# Fitting an antibody to a MoaD/ThiS family protein

Let's begin with a leucine. It sits in a loop near the end of our target, a MoaD/ThiS family protein from Sphingomonadales, and both chains of our antibody Fv gather around it. Elsewhere, the site mixes aromatic rings with charged side chains. The structures and binding effects here, however plausible, are computed predictions and not measurements.

Here is the target: MRICFFGKMGDVIGREVEIEIPASTATVAGLRRLLAEHFPAAAGALGEARLRACIADAMVNDSHSIAGVERVEFFPPLSGG

And here is our starting antibody: VH: QVQLQESGPGLVKPSETLSLTCTVSGFSINNYFWHWVRQAPGKGLEWLGVIDPYEDTLYNTPFTSRLTISVDTSKNQFSLKLSSVTAADTAVYYCARLKRRPESHWGQGTLVTVSS VL: EIVLTQSPDFQSVTPKEKVTITCRASQSIESYLHWYQQKPDQSPKLLIKHGSTLLSGIPSRFSGSGSGTDFTLTINSLEAEDAATYYCQQAYDYPFTFGQGTKLEIK

The two are predicted to dock like this:
Amino acid sequence: MRICFFGKMGDVIGREVEIEIPASTATVAGLRRLLAEHFPAAAGALGEARLRACIADAMVNDSHSIAGVERVEFFPPLSGG
Amino acid sequence: QVQLQESGPGLVKPSETLSLTCTVSGFSINNYFWHWVRQAPGKGLEWLGVIDPYEDTLYNTPFTSRLTISVDTSKNQFSLKLSSVTAADTAVYYCARLKRRPESHWGQGTLVTVSS
Amino acid sequence: EIVLTQSPDFQSVTPKEKVTITCRASQSIESYLHWYQQKPDQSPKLLIKHGSTLLSGIPSRFSGSGSGTDFTLTINSLEAEDAATYYCQQAYDYPFTFGQGTKLEIK
């Protein structure tokens, strides 16, 4: 799965990373936890609700399935610049 | 088929507020990012700003004091207000869904003339 | 903000010739660059997304290449209907920005 990080998160982790997603990671919430394990310096920011997840340019909630998803993008709040 | 249509007055007096509405049909406005872009006659495209599903906004730097973008999900519409207009604000105004990777969708555009 | 500089500003071209338009970004935008065609009194039409992906229904004479800071739109055999203004647009970071445009005219 390809993960994209916009804003300051991209400065810490990189704009894009490729991560293998275990079958036990089924939702965006699980994805946030997996990414926090891979990138401990970003763990606090990854857990914050205001870091928004997008799939196919649509904002999704943390319960959203990531099954078959090839790309997830994370965006900071627009006004938090 | 997704359609975006701009509506509002085509003539606005100097110092007044330009107000436009974009009506989205064939598609729900929820969960997407909605943009305004303008083009002065004979000039290039200028990105004005964006609103997200939680009504957070970001405006291009020259417009931060004059621009307001808002959404009305019950009407499947989003809107633009630009205060204190001058002749320099005369342009065709486009509403758009601009995507980072997939196809983008644009309205037909509406000319707004700022004149006495 | 990310500045996009197109070259040339204008070009007068004979039909069936190859046309090359460049777009240079003030910083790396990876492949987050789109190319639009705009004819008079029309909305911009997306030709190429993400640097090189040709949209459905766009003639195969159009192609895009590049990544990072330097991008190219190519029309391999210009047709009369290709007379238009062409814009690059970055979708890497807000504010989204456009190049100043390249106007193509037919000789």

Numbering runs sequentially along each chain, without a standard antibody scheme. Our leucine is target L78. We compare each design with the best so far, which we call the baseline.

## 1. Heavy-chain Y to D at position 54

The bottom line on Y to D at heavy-chain position 54: predicted binding is essentially unaffected. In CDR-H2, the tyrosine rests against target R52 and M59. Aspartate gives up that packing for a salt bridge to R52, apparently an even trade. We keep tyrosine.

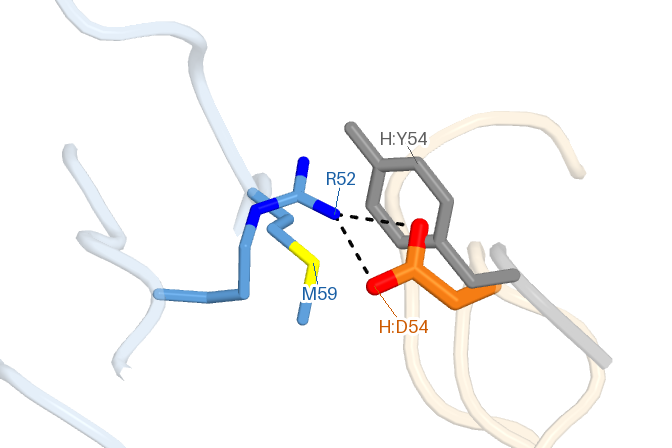
Heavy-chain Y to D at position 54 beside target R52 and M59, with the old side chain gray, the new orange and target residues blue. Throughout, dashed lines are the polar contacts of just the one model drawn; only those that persist from model to model count as bonds in the text.

## 2. Heavy-chain V to L at position 50

With V to L at heavy-chain position 50, predicted binding weakens. This CDR-H2 valine touches target L78. The leucine variant cannot be placed reliably, so we can only suspect that a longer side chain crowds the spot. Valine stays.

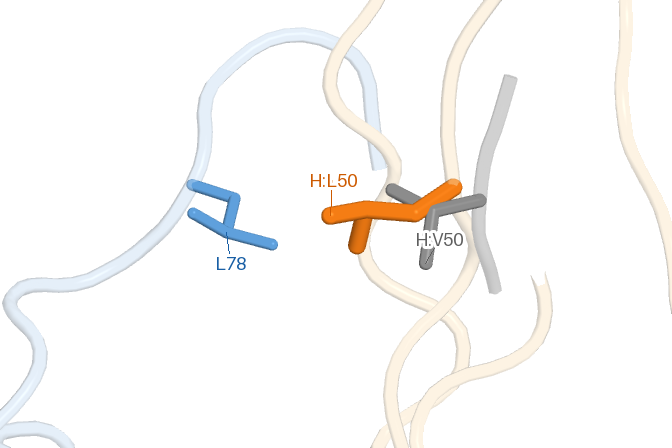
Heavy-chain V to L at position 50, with target L78.

## 3. Heavy-chain Y to Q at position 32

Provided Y to Q at heavy-chain position 32 is present, the antibody's grip is expected to hold. The CDR-H1 ring lies against target D57 and A58, whereas glutamine hydrogen-bonds to the D57 backbone. Heavy-chain K99 now bonds to that backbone too, and heavy-chain D56 gains a salt bridge to target R50. These additions may offset the lost packing. The baseline stands.

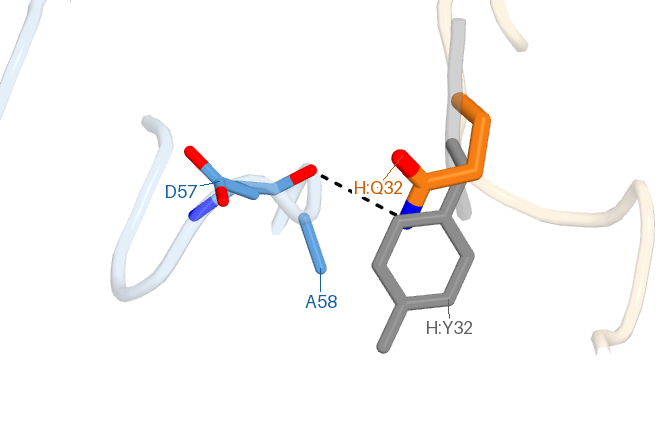
Heavy-chain Y to Q at position 32, with target D57 and A58.

## 4. Heavy-chain D to I at position 56

The variant with D to I at heavy-chain position 56 seemingly has far lower affinity than the baseline, as modelled. This CDR-H2 aspartate touches target L78, so you might expect a hydrophobic replacement to suit it. No trustworthy arrangement emerges for isoleucine, but perhaps this part of the target needs a polar partner. We retain aspartate.

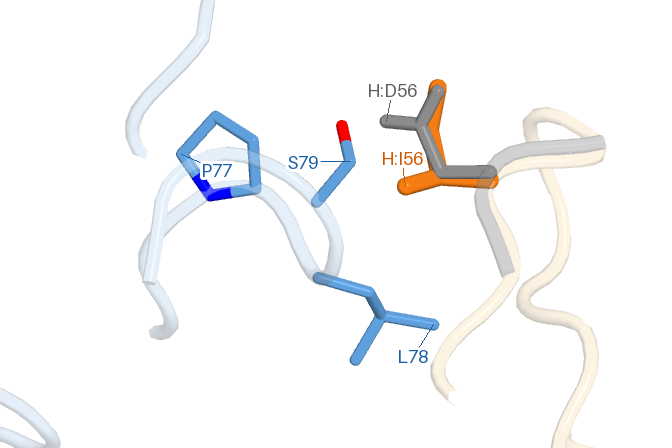
Heavy-chain D to I at position 56, laid onto the earlier design's pose, with target P77, L78 and S79.

## 5. Heavy-chain Y to W at position 54

The bottom line on Y to W at heavy-chain position 54: poorer predicted binding. Tyrosine meets target R52 and M59, but how the tryptophan variant sits is uncertain. Since the small aspartate is tolerated, excess bulk is a reasonable guess. Tyrosine remains.

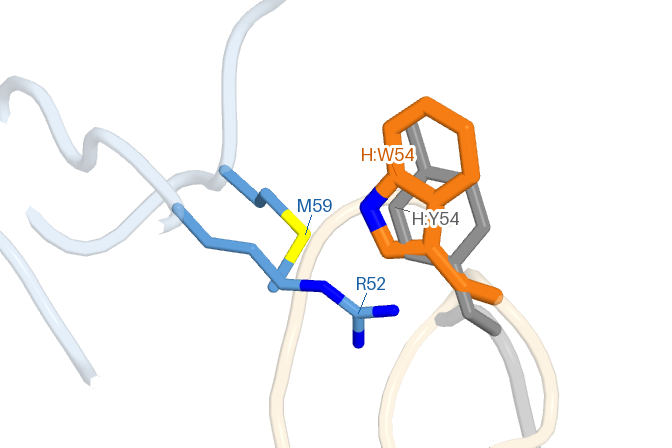
Heavy-chain Y to W at position 54, with target R52 and M59.

## 6. Heavy-chain K to A at position 99

With K to A at heavy-chain position 99, computed binding improves. We are now in CDR-H3, where lysine leans on target D57 without forming a salt bridge. Alanine hardly reaches that residue, so the contacts don't explain the gain. Possibly the long, charged side chain costs more to accommodate than it returns. This becomes our baseline.

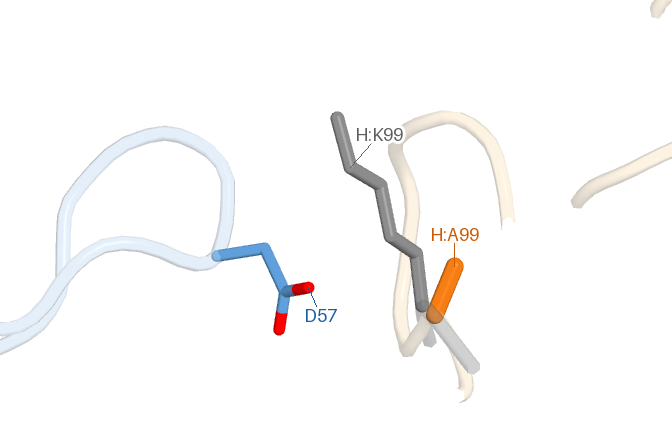
Heavy-chain K to A at position 99, with target D57.

## 7. Heavy-chain P to S at position 102

Provided we add P to S at heavy-chain position 102, the hold is predicted to tighten. Proline in CDR-H3 simply rests on target D57, while serine hydrogen-bonds to it. Removing proline also frees a backbone NH and relaxes the loop's geometry, either of which could help it meet an aspartate. We carry serine forward alongside heavy-chain A99.

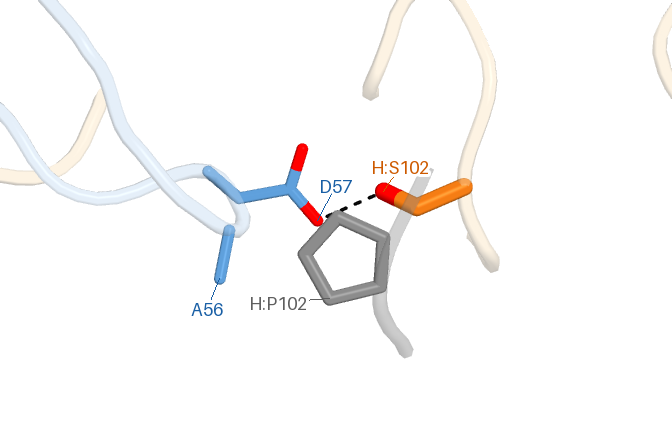
Heavy-chain P to S at position 102, with target A56 and D57.

## 8. Light-chain Y to W at position 92

Seemingly, Y to W at light-chain position 92 leaves predicted affinity about level with the baseline. This CDR-L3 tyrosine lies along target R15 and hydrogen-bonds to it through the backbone. Tryptophan preserves only the packing, suggesting that the bond is dispensable or that the larger ring compensates. We keep tyrosine.

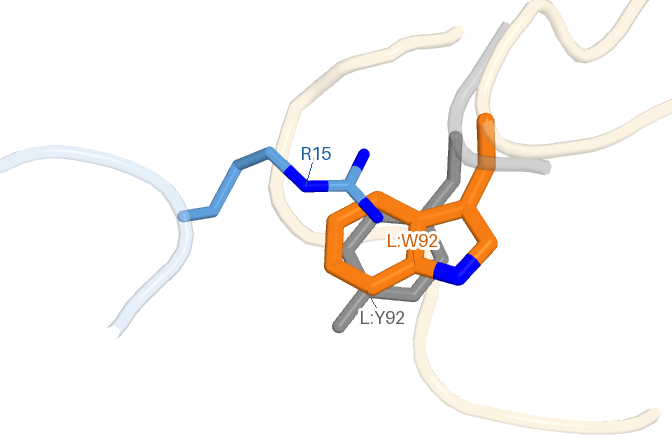
Light-chain Y to W at position 92, with target R15.

## 9. Heavy-chain S to K at position 102

The bottom line on S to K at heavy-chain position 102: little change in modelled binding. Serine's hydrogen bond to target D57 gives way to one from lysine's backbone, plus packing against target A56 and D57. So the earlier gain may owe more to losing proline than to adding a hydroxyl. Serine stays.

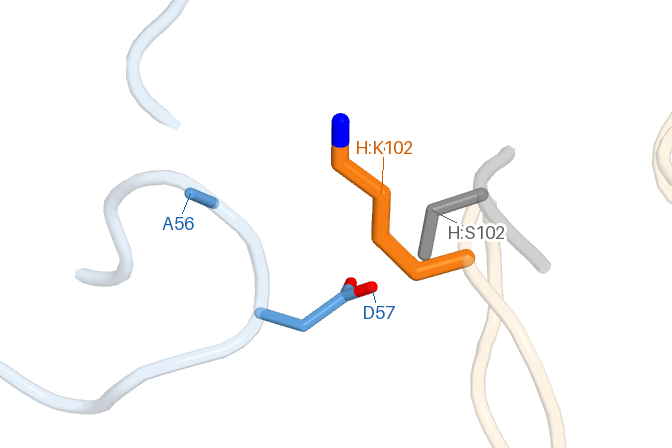
Heavy-chain S to K at position 102, with target A56 and D57.

## 10. Heavy-chain R to K at position 100

With R to K at heavy-chain position 100, predicted binding holds steady. Either CDR-H3 side chain lies against target F6 and F75. Lysine adds a backbone hydrogen bond to target D57, and light-chain Y92 gains a hydrogen bond to target R15. Still, one long, positive side chain appears much like the other here, and we keep arginine.

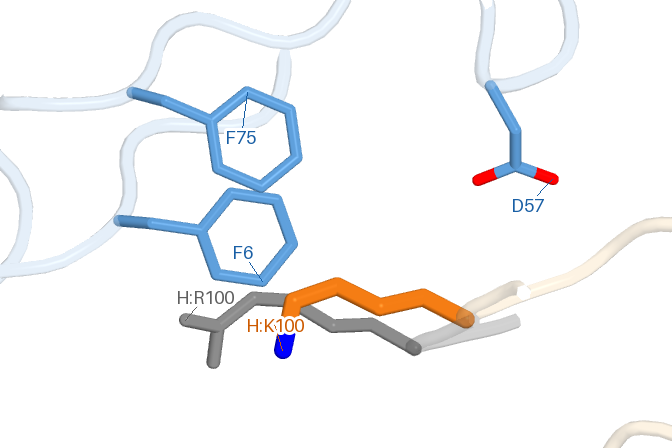
Heavy-chain R to K at position 100, with target F6, D57 and F75.

## 11. Light-chain Y to H at position 92

Provided light-chain position 92 goes from Y to H, the grip is expected to stay much the same. Histidine still lies against target R15, and a side-chain hydrogen bond replaces the backbone one. Light-chain E30 also gains a salt bridge to that arginine. Several kinds of ring seem to serve, and the baseline is unchanged.

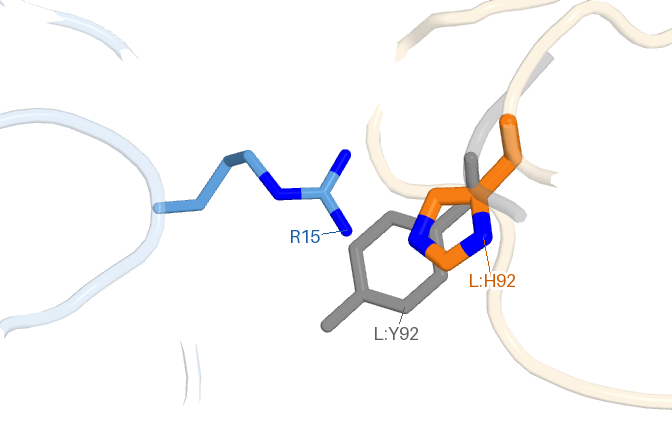
Light-chain Y to H at position 92, with target R15.

## 12. Heavy-chain R to G at position 101

Seemingly, the variant with R to G at heavy-chain position 101 roughly matches the baseline's computed affinity. In the baseline, this CDR-H3 arginine forms a salt bridge with target E16 but presses against the similarly charged target R71. Glycine removes both attraction and repulsion, which may cancel.

The backbones at heavy-chain positions 100 and 101 now bond to target D57. Light-chain Y32 gains packing on target E16, while heavy-chain V50 loses touch with target L78. We keep arginine.

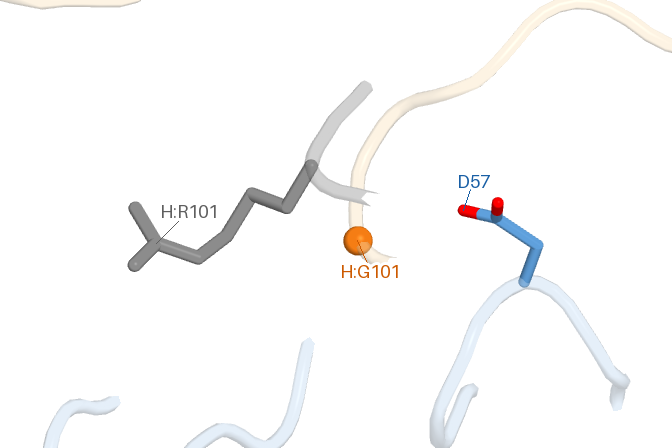
Heavy-chain R to G at position 101, with target D57 and the old binder laid onto the new pose.

## 13. Heavy-chain R to I at position 101

The bottom line on R to I at heavy-chain position 101: predicted binding barely moves. Isoleucine keeps the packing against target R71 without the charge conflict, but loses the bridge to target E16. The same backbone bonds to target D57 appear as with glycine. Light-chain Y32 gains a hydrogen bond to target R71, and heavy-chain D52 loses its bridge to target R52. The exchanges apparently balance, so arginine stays.

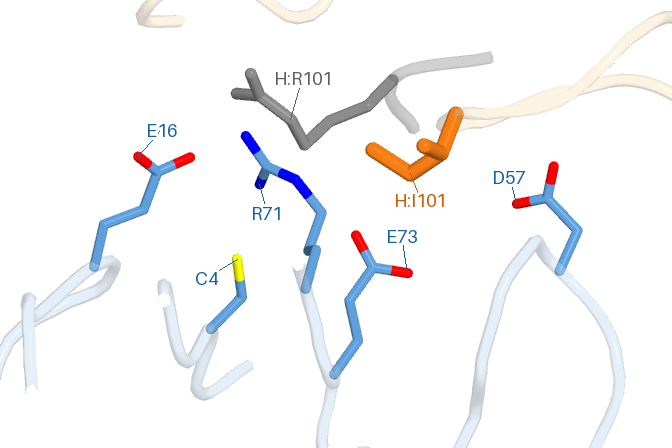
Heavy-chain R to I at position 101, with target C4, E16, D57, R71 and E73.

## 14. Heavy-chain R to I at position 100

With R to I at heavy-chain position 100, predicted binding improves greatly. Isoleucine keeps arginine's contact with target F6 and F75 and adds a backbone hydrogen bond to target D57. But remember, lysine does all that without benefit. The likelier explanation is that a compact, uncharged side chain suits these phenylalanines, avoiding the cost of drawing a charge away from water.

The surroundings shift too. Heavy-chain R101 bonds through its backbone to target D57. Heavy-chain D56 exchanges a salt bridge with target R52 for hydrogen bonds to the backbone of target L78 and S79. Heavy-chain D52 and Y54 lose contact with target L78 and M59, respectively. This is our new baseline.

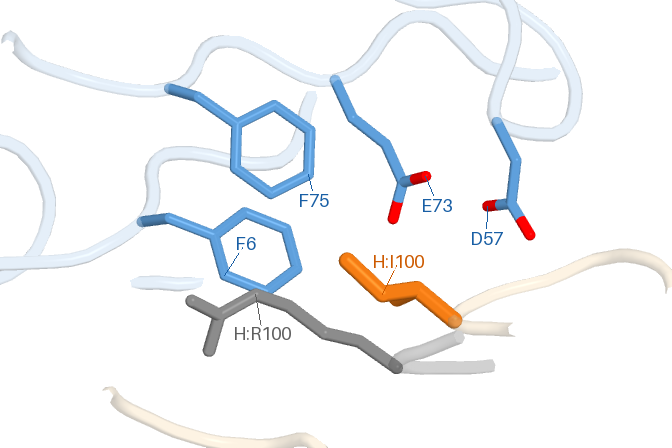
Heavy-chain R to I at position 100, with target F6, D57, E73 and F75.

## 15. Heavy-chain S to T at position 102

Provided S to T at heavy-chain position 102 is present, the modelled hold stays about the same. Serine now touches target D57 and bonds to it through the backbone. Threonine does likewise, adding a side-chain bond to D57 and contact with target A56. These extras bring no evident advantage, and we retain serine.

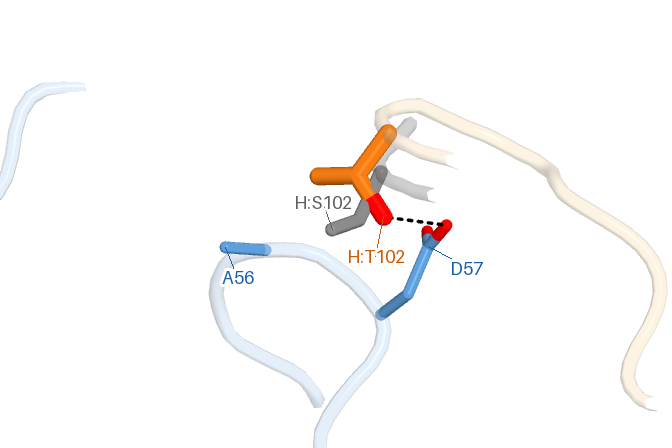
Heavy-chain S to T at position 102, with target A56 and D57.

## 16. Heavy-chain Y to Q at position 32

On this baseline, Y to Q at heavy-chain position 32 seemingly gives far lower predicted affinity. As in design 3, packing on target D57 and A58 gives way to a hydrogen bond with the D57 backbone. Heavy-chain L58 and R101 lose packing on target L78 and E73, respectively. Meanwhile, heavy-chain D52 regains target L78, and heavy-chain S102 adds a hydrogen bond to target D57.

Why does a previously neutral mutation now cost so much? The contacts don't settle it, but the altered CDR-H3 may depend on that ring beside their shared partner, target D57. Tyrosine stays.

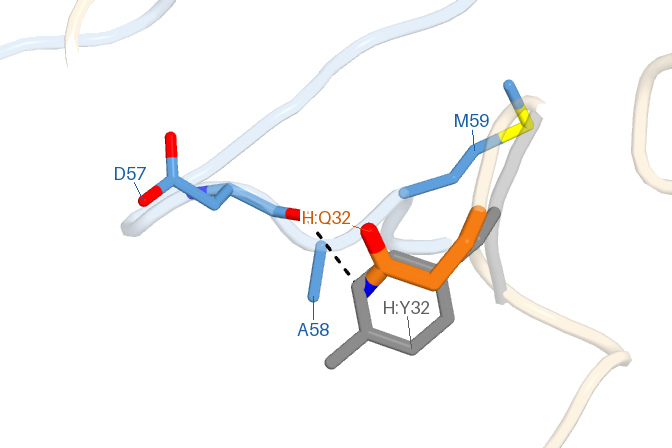
Heavy-chain Y to Q at position 32, with target D57, A58 and M59.

## What this target wants

Our best design carries three heavy-chain mutations: K to A at position 99, R to I at position 100 and P to S at position 102. It is predicted to bind far better than the start, with a confidently modelled interface.

Here is its sequence: VH: QVQLQESGPGLVKPSETLSLTCTVSGFSINNYFWHWVRQAPGKGLEWLGVIDPYEDTLYNTPFTSRLTISVDTSKNQFSLKLSSVTAADTAVYYCARLAIRSESHWGQGTLVTVSS VL: EIVLTQSPDFQSVTPKEKVTITCRASQSIESYLHWYQQKPDQSPKLLIKHGSTLLSGIPSRFSGSGSGTDFTLTINSLEAEDAATYYCQQAYDYPFTFGQGTKLEIK

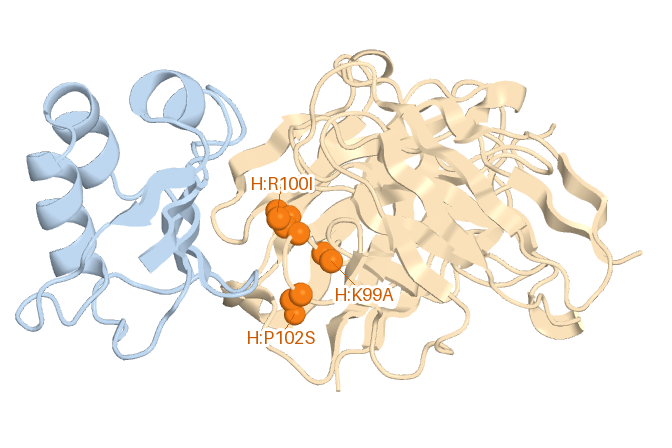
The final complex, with the target pale blue, the antibody pale orange and side chains that differ from the start as orange spheres.

So what do the predictions favor? Above all, they favor a hydrophobic side chain at heavy-chain position 100, against target F6 and F75, in a loop whose backbone can hydrogen-bond to target D57. They prefer small alanine to lysine at heavy-chain position 99, accept serine, threonine or lysine at 102, and tolerate variety at 101.

Around target L78, they favor compact heavy-chain V50 and acidic heavy-chain D56, which in the final model bonds to that loop and bridges to target R50. Heavy-chain Y32 is best kept against target D57 and A58. Light-chain position 92 accepts several rings beside target R15. Heavy-chain F33, against target M59, F75 and L78, and light-chain D93, bridging to target R15, also line the interface, though neither is varied here.

Finally, the predictions steer us away from a positive charge at heavy-chain position 100 and proline at 102. On the same chain, avoid extra bulk at 50 or 54, isoleucine at 56 and, once CDR-H3 is changed, glutamine at 32.